Target, the integrase SSV1 C-terminal domain-containing protein from the TACK group: MSEPKRSLYPWEVELLNTERRLWVKARTGEWVRRYLMFNGPSSVYEMFNEYKQYILAAKEAGYLKKTRKMPTFSSFAHFIYKLRKAGFIRKLTDDEMRKMGIDQTPLMRGGSPSYFPRSYVTITPLGMRADSWLNVYHRMRRGEL

Starting design, a 63-residue minibinder: MRGLSPEELERLEREYERDVREIMESFREELKDLGLSEEQIARIVEEAREFDEELFREYVASL

Predicted starting complex, target first:
Amino acid sequence: MSEPKRSLYPWEVELLNTERRLWVKARTGEWVRRYLMFNGPSSVYEMFNEYKQYILAAKEAGYLKKTRKMPTFSSFAHFIYKLRKAGFIRKLTDDEMRKMGIDQTPLMRGGSPSYFPRSYVTITPLGMRADSWLNVYHRMRRGEL
Amino acid sequence: MRGLSPEELERLEREYERDVREIMESFREELKDLGLSEEQIARIVEEAREFDEELFREYVASL
């Protein structure tokens, strides 16, 4: 886990080269926005694993300090919750998942079955507007959630 | 990759519980700063906790 499994995508390089320093949450939000715009609806689990690869690859390429702490799943999941409450992303409906062929079969781990409705999210029209992501905290503050 | 050992899983769960507690305490303070009532704050924090737990269970099951 100390080395990335991939190099940075071109759009990740663009994000890292933005001259304007983004507030930490704004940079993570812009990564999520671009990821969903390029990849379409995605599970939160898949996004977290790709986000970790982005951080590792950015460290390897010298954009981030190698000593920077890796994100935890709980911190990422909570950020996804905030983006959902702000209206920038939304969960897919059951109909949407069926039309896309997304498998809802229960997961089997360690010999014990667990049933998990998979949490797939997609970007909203509001989320597509890049400037609105810089105001996530202010939208929550104004009660627009 | 092989699944987590029982010891590794227990460590992951303890880390998760610690992280979520700290996150929710910070989130509660954010909501107080927005002027929400204690009842509103309790409802929103519980909703966030449920969301985070659902995702954590999916995460653990996927390891």
């Amino acid at each position: 886990m100390s080395e990335p499994k991939r190099s940075l995508y071109p759009w990740e390089v663009e994000l890292l080269n933005t001259e304007r320093r983004l507030w930490v949450k704004a940079r993570t939000g812009e990564w999520v926005r671009r990821y969903l715009m390029f990849n379409g609806p995605s599970s939160v689990y898949e996004m977290f694993n790709e986000y970790k690869q982005y951080i590792l690859a950015a460290k390897e390429a010298g954009y981030l300090k190698k000593t920077r702490k890796m994100p935890t799943f709980s911190s990422f999941a909570h950020f996804i919750y905030k983006l959902r409450k702000a209206g920038f992303i939304r969960k897919l409906t059951d109909d949407e998942m069926r039309k896309m062929g997304i498998d809802q079969t229960p997961l089997m781990r360690g010999g014990s079955p667990s049933y998990f409705p998979r949490s797939y999210v997609t970007i909203t029209p509001l989320g597509m507007r890049a400037d609105s992501w810089l105001n996530v905290y202010h939208r929550m503050r104004r009660g627009e959630l | 990759m092989r699944g987590l050992s029982p010891e590794e899983l227990e460590r992951l769960e303890r880390e998760y519980e610690r992280d979520v507690r700290e996150i929710m305490e910070s989130f509660r303070e954010e909501l107080k700063d927005l002027g929400l009532s204690e009842e509103q704050i309790a409802r929103i924090v519980e909703e966030a906790r449920e969301f985070d737990e659902e995702l954590f269970r999916e995460y653990v099951a996927s390891l």

The site lay mainly on target helices, with aromatic residues such as Tyr45, Phe73, His78 and Tyr81 bordered by the basic Lys82, Arg84 and Lys85. The binder's first helix ran past target Ser74 and His78 toward Arg141, while its second stretched from target Tyr81 to the loop around Arg118. All structures and binding effects described here were predicted by computation, and none was measured.

## Round 1: Glu58→Met

Glu58→Met, in the binder's second helix, was predicted to weaken binding. The glutamate had rested against target Phe116 and Arg118 and hydrogen-bonded to the backbone of Ser119. The variant could not be placed reliably, but methionine lacks the carboxylate that made that bond, which may explain the loss.

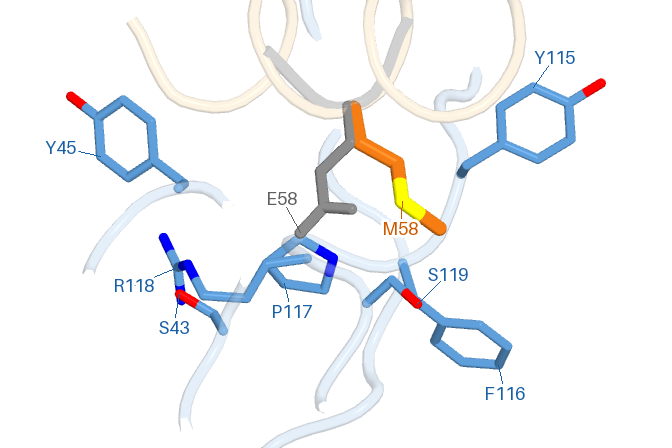
Glu58→Met near target Phe116, Arg118 and Ser119, with the old side chain in gray, the new one in orange and target residues in blue. Only one of the repeated predictions is pictured each time, with dashes for its possible hydrogen bonds; the discussion ignores those that don't recur across predictions.

## Round 2: Ala48→Asp

Ala48→Asp, also in the second helix, was predicted to destabilize the complex. Alanine had sat against the ring of target Tyr81, and no dependable binding mode emerged for aspartate. A charged group in this close nonpolar contact would probably be costly to strip of water.

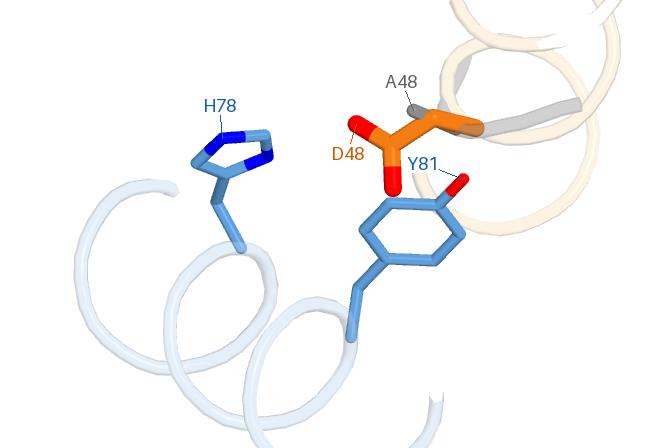
Ala48→Asp, overlaid on the baseline pose, beside target His78 and Tyr81.

## Round 3: Leu34→Trp

With Leu34→Trp in the first helix, the modelled interface deteriorated. Leucine had touched target Met140 and Arg141 at one end of the site. The variant's position was uncertain, so it can only be inferred that the large, rigid indole fitted there less well.

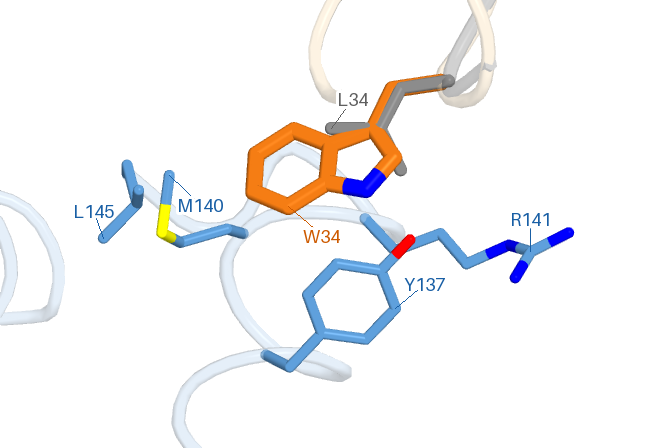
Leu34→Trp, overlaid on the baseline pose, near target Tyr137, Met140 and Arg141.

## Round 4: Phe51→Leu

Phe51→Leu reduced predicted binding. From the second helix, the phenyl ring had lain against target Ile80, Tyr81 and Arg84, whereas the leucine variant had no well-defined pose. Leucine is hydrophobic too, so the ring's size and flat face probably mattered.

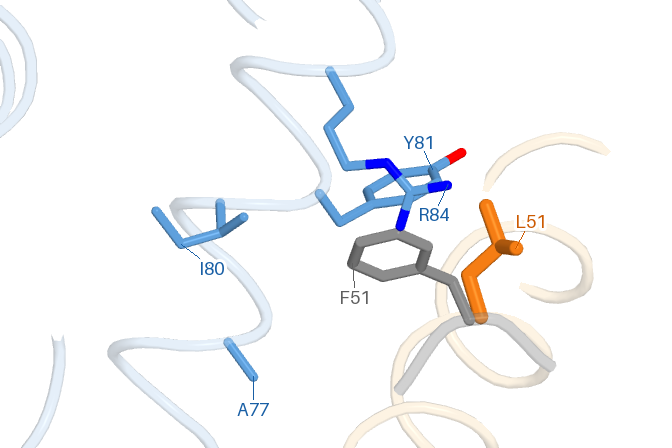
Phe51→Leu among target Ala77, Ile80, Tyr81 and Arg84.

## Round 5: Leu55→Tyr

Leu55→Tyr, one helical turn further on, was predicted to weaken binding. Leucine had nestled among target Val44, Phe73 and Ala77. The tyrosine variant gave no trustworthy arrangement, possibly because this nonpolar patch could not accommodate a longer side chain ending in a hydroxyl.

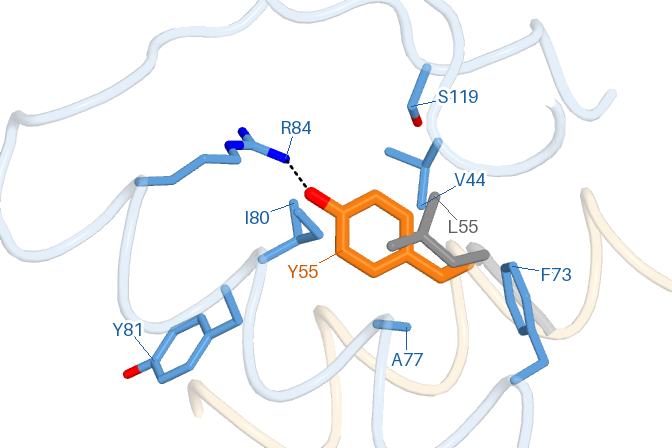
Leu55→Tyr with target Val44, Phe73, Ala77 and their neighbors.

## Round 6: Arg43→Glu

Arg43→Glu was predicted to stabilize the complex and gave the new baseline. Neither side chain made a persistent contact with the target from this second-helix position, so contacts did not explain the gain. A more negative binder may suit the lysine- and arginine-rich site at long range.

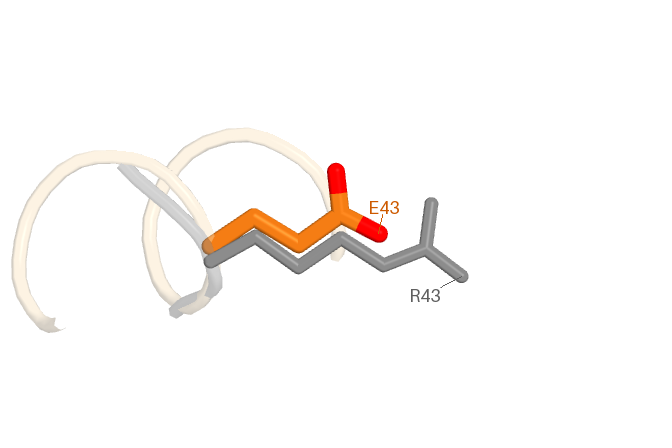
Arg43→Glu, with no target residue close enough to be drawn.

## Round 7: Tyr59→Trp

The modelled interface improved with Tyr59→Trp, which was carried forward alongside Arg43→Glu. Near the end of the second helix, tryptophan met the same target residues as tyrosine: Tyr45, Phe48 and Phe73. Its broader ring plausibly covered this aromatic cluster more fully. The gain came even though binder Asp19 and Ser62 lost hydrogen bonds to target Thr72 and Arg118, respectively, and binder Arg57 left target Phe116.

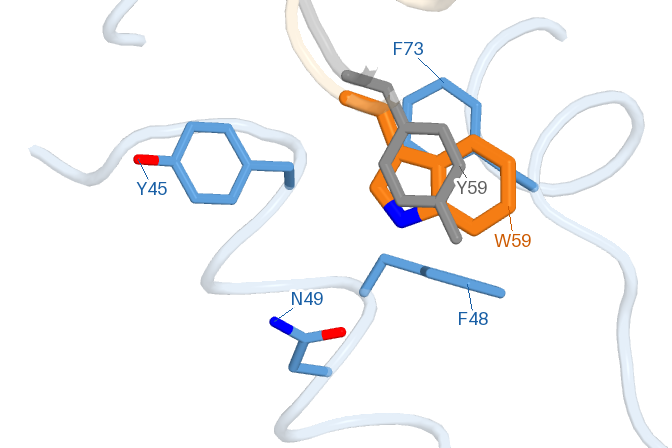
Tyr59→Trp against target Tyr45, Phe48, Asn49 and Phe73.

## Round 8: Asp19→Ser

Asp19→Ser sharply reduced predicted binding. In the baseline, this first-helix aspartate touched target Ser74, and the serine variant could not be positioned with confidence. That modest contact hardly accounted for so large a drop, although the aspartate's charge and reach toward nearby hydroxyls may have contributed.

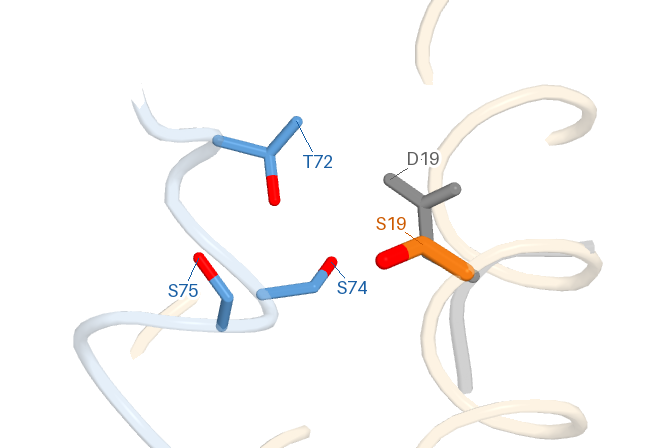
Asp19→Ser, overlaid on the baseline pose, near target Thr72, Ser74 and Ser75.

## Round 9: Glu58→Met

Glu58→Met, now made on the updated baseline, was predicted to destabilize the complex severely. Glutamate had lain along target Pro117, Arg118 and Ser119, hydrogen-bonding to both the backbone and the side chain of the serine. Methionine again left the pose uncertain. Its similar length evidently did not suffice, suggesting that this loop called for a strong hydrogen-bond acceptor.

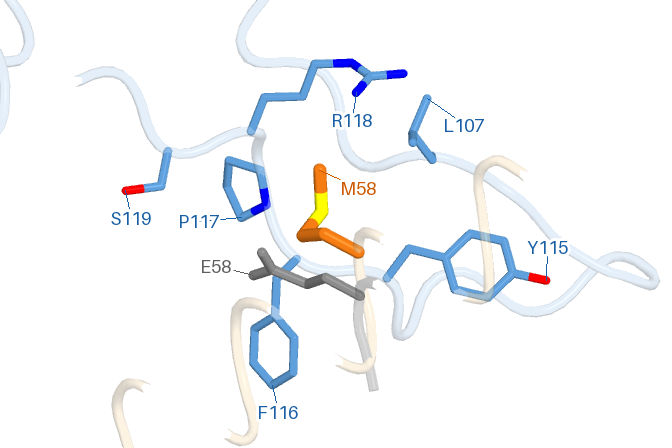
Glu58→Met beside the target loop from Tyr115 to Ser119.

## Round 10: Ser62→Tyr

The modelled interface deteriorated greatly with Ser62→Tyr, near the binder's C-terminus. Serine had touched target Tyr45, whereas tyrosine lay against target Arg118 and hydrogen-bonded to the backbone of Phe116. These new contacts did not explain the decline, though the bulky ring may have strained the fit beside the loop.

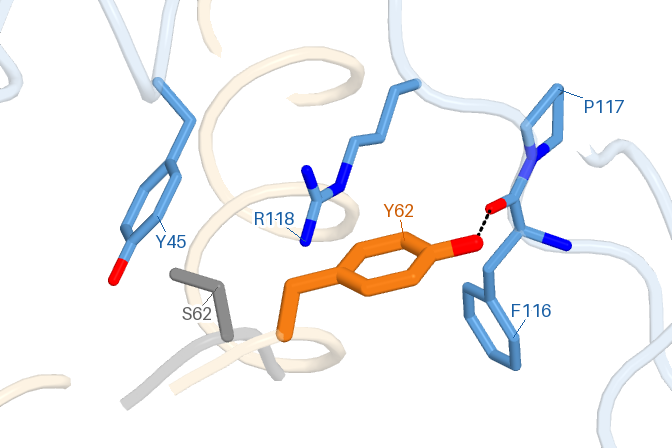
Ser62→Tyr with target Tyr45, Phe116, Pro117 and Arg118.

## Round 11: Asp52→Met

Asp52→Met was predicted to strengthen binding and joined the baseline. In the middle of the second helix, aspartate had touched and hydrogen-bonded to target His78. Methionine gave up the bond but spread across target Ser74, Ala77 and His78, while binder Glu30 gained packing and a hydrogen bond with target Tyr137. A long, flexible, nonpolar chain apparently filled this space better than a short charged one.

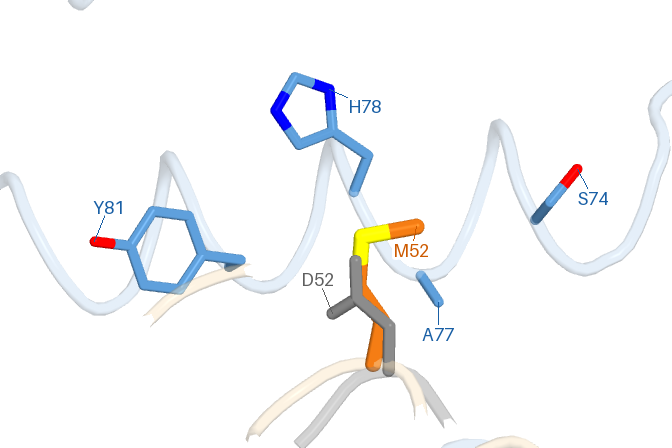
Asp52→Met next to target Ser74, Ala77, His78 and Tyr81.

## Round 12: Tyr16→Leu

Predicted binding was much reduced by Tyr16→Leu in the first helix. Tyrosine had rested on target Ser74, which leucine only grazed. Binder Asp19 and Phe56 gained contact with that serine, and binder Ala61 with target Tyr115, but binder Glu30 lost target Tyr137 and binder Phe51 lost target Lys91. Such scattered shifts suggested that the ring helped seat the binder as a whole.

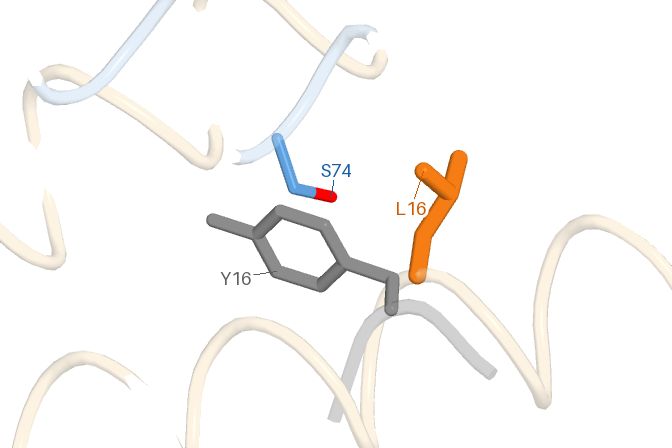
Tyr16→Leu beside target Ser74.

## Round 13: Met52→Ser

Met52→Ser was predicted to weaken binding. Where methionine had covered target Ser74, Ala77 and His78, serine merely brushed Phe73, Ser74 and Ala77, and binder Glu30 no longer packed against target Tyr137. Since both aspartate and serine fared worse here, methionine's advantage probably came from filling the space and not simply from removing a charge.

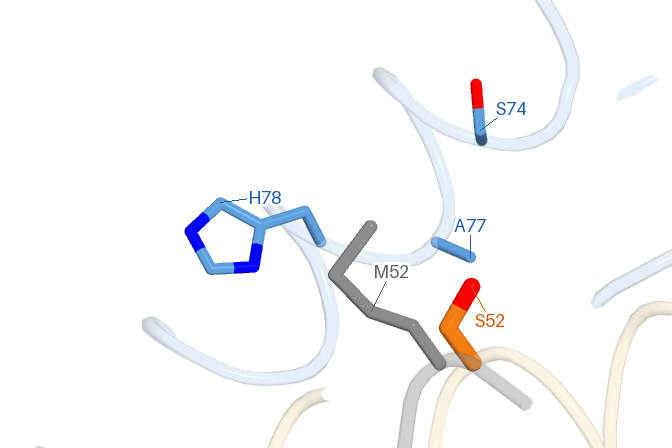
Met52→Ser near target Ser74, Ala77 and His78.

## Round 14: Leu55→Ala

Leu55→Ala left predicted binding essentially unchanged, and leucine was retained. Alanine still touched target Val44 and Phe73 but no longer reached Ala77. Binder Phe51 gained contact with target Val44 and binder Arg57 with target Phe116, perhaps compensating, while binder Glu58 lost a hydrogen bond to target Ser119. Taken with the tyrosine variant, this suggested that the position tolerated less bulk more readily than more.

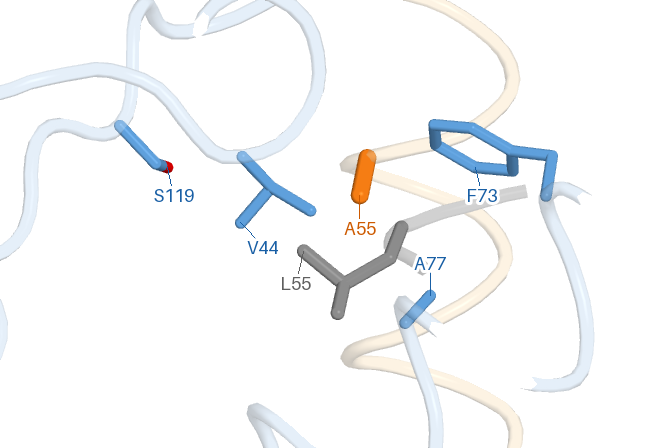
Leu55→Ala with target Val44, Phe73, Ala77 and Ser119.

## Round 15: Ala48→Glu

Ala48→Glu was predicted to destabilize the complex. Glutamate kept alanine's contact with target Tyr81 and added packing and a hydrogen bond with His78. However, binder Tyr16 left target Ser74, binder Asp19 traded its hydrogen bond to that serine for simple contact, and binder Glu30 lost its bond to target Tyr137. As with aspartate, a larger, acidic side chain seemed to suit this spot poorly, here perhaps by displacing the first helix.

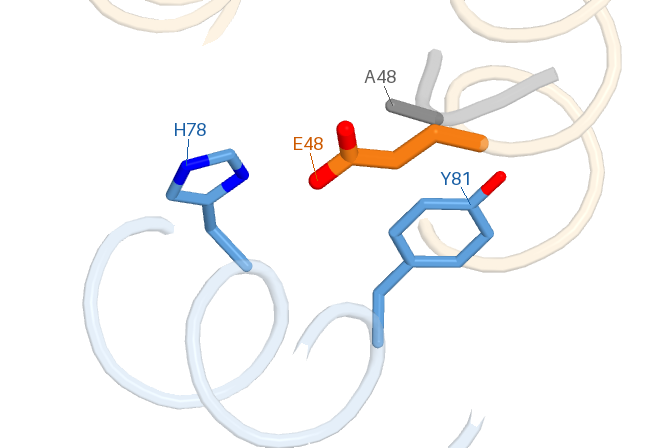
Ala48→Glu beside target His78 and Tyr81.

## Round 16: Glu47→Asp

Predicted binding held steady with Glu47→Asp, and the baseline stood. The shorter acid in the second helix kept the packing and hydrogen bond with target Tyr81 and the salt bridge with Arg84. The bridge to target Lys85 disappeared, as did binder Glu30's hydrogen bond to target Tyr137, so both appeared dispensable.

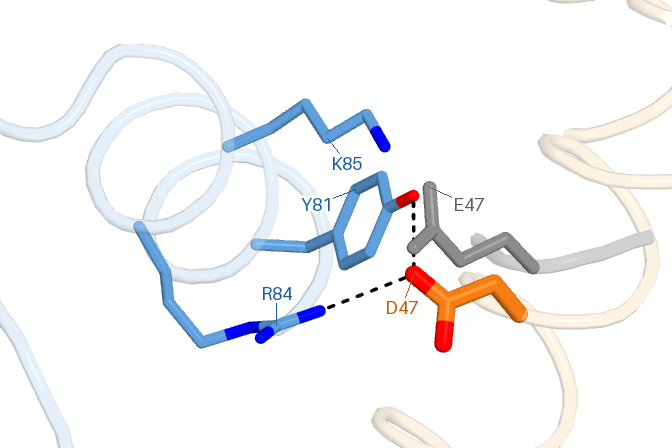
Glu47→Asp facing target Tyr81, Arg84 and Lys85.

## Round 17: Phe56→Gln

Phe56→Gln was predicted to weaken binding substantially. The second-helix phenylalanine had leaned on target Phe73, while glutamine found no lasting partner. Binder Trp59 also lost target Phe48, and binder Phe51 lost target Lys91. New contacts from binder Tyr16 and Asp19, and a salt bridge between binder Glu13 and target Arg109, did not compensate. The ring probably both covered Phe73 and supported the neighboring aromatic packing.

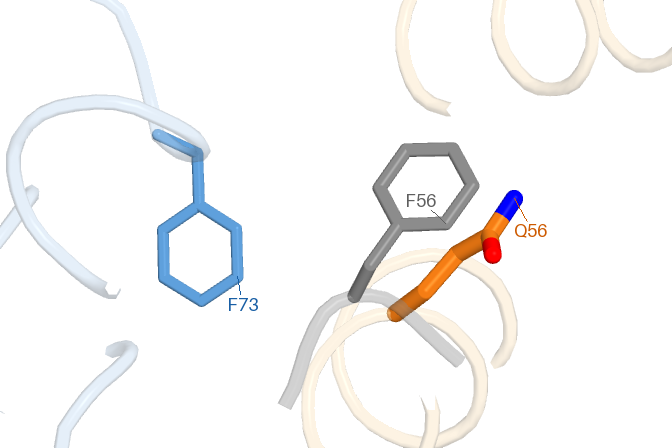
Phe56→Gln beside target Phe73.

## Round 18: Glu30→Val

With Glu30→Val, the modelled interface neither improved nor deteriorated appreciably, and the change was not kept. From the first helix, glutamate had formed a salt bridge with target Lys82 and had touched and hydrogen-bonded to Tyr137. Valine made no stable contact, and binder Phe27 lost target Lys82. These polar interactions may have been worth little once competition from water was counted.

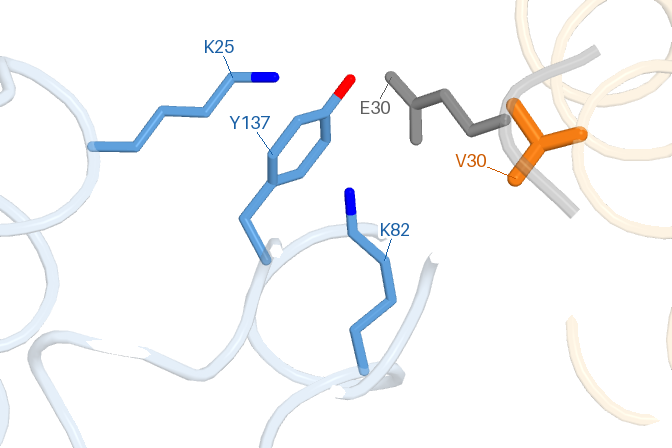
Glu30→Val near target Lys25, Lys82 and Tyr137.

## The final design

The best design carried Arg43→Glu/Asp52→Met/Tyr59→Trp. Its interface was modelled with confidence, and its predicted binding was greatly improved over the start.

Final sequence: MRGLSPEELERLEREYERDVREIMESFREELKDLGLSEEQIAEIVEEAREFMEELFREWVASL

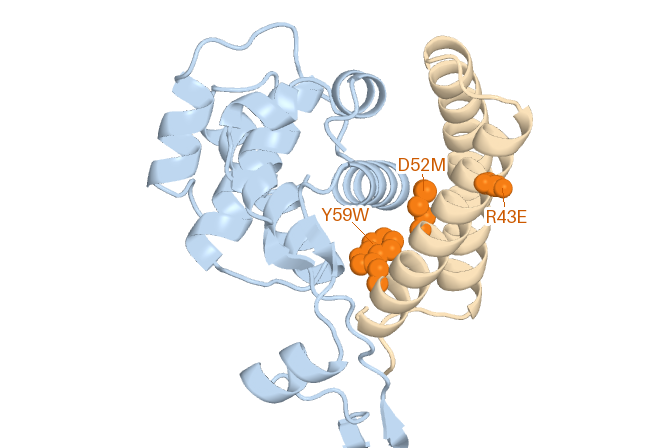
The whole final complex, with the target in pale blue, the binder in pale orange and the side chains that differ from the start as orange spheres.

## What the target wants

The predictions favored a largely aromatic, nonpolar face on the binder's second helix: Phe51 against target Ile80, Tyr81 and Arg84, Met52 across target Ser74, Ala77 and His78, Phe56 on target Phe73, and Trp59 in the target's aromatic cluster. On the first helix, they favored a ring at position 16 and aspartate at 19, both beside target Ser74. Binder Ile23 and Phe27 also lay against target His78 but were never varied.

Polar contacts differed in predicted value. Binder Glu58, bonded to target Ser119, appeared important, whereas either acid served at binder position 47 and Glu30 was replaceable. Glutamate was preferred to arginine at binder position 43 without any steady contact.

The predictions favored keeping alanine at binder position 48, leucine at 34, leucine or alanine at 55 and serine at 62. They argued against acids at 48, large rings at 34, 55 and 62, short polar side chains at 52, and giving up the rings at 16, 51 and 56, even when a change brought new contacts.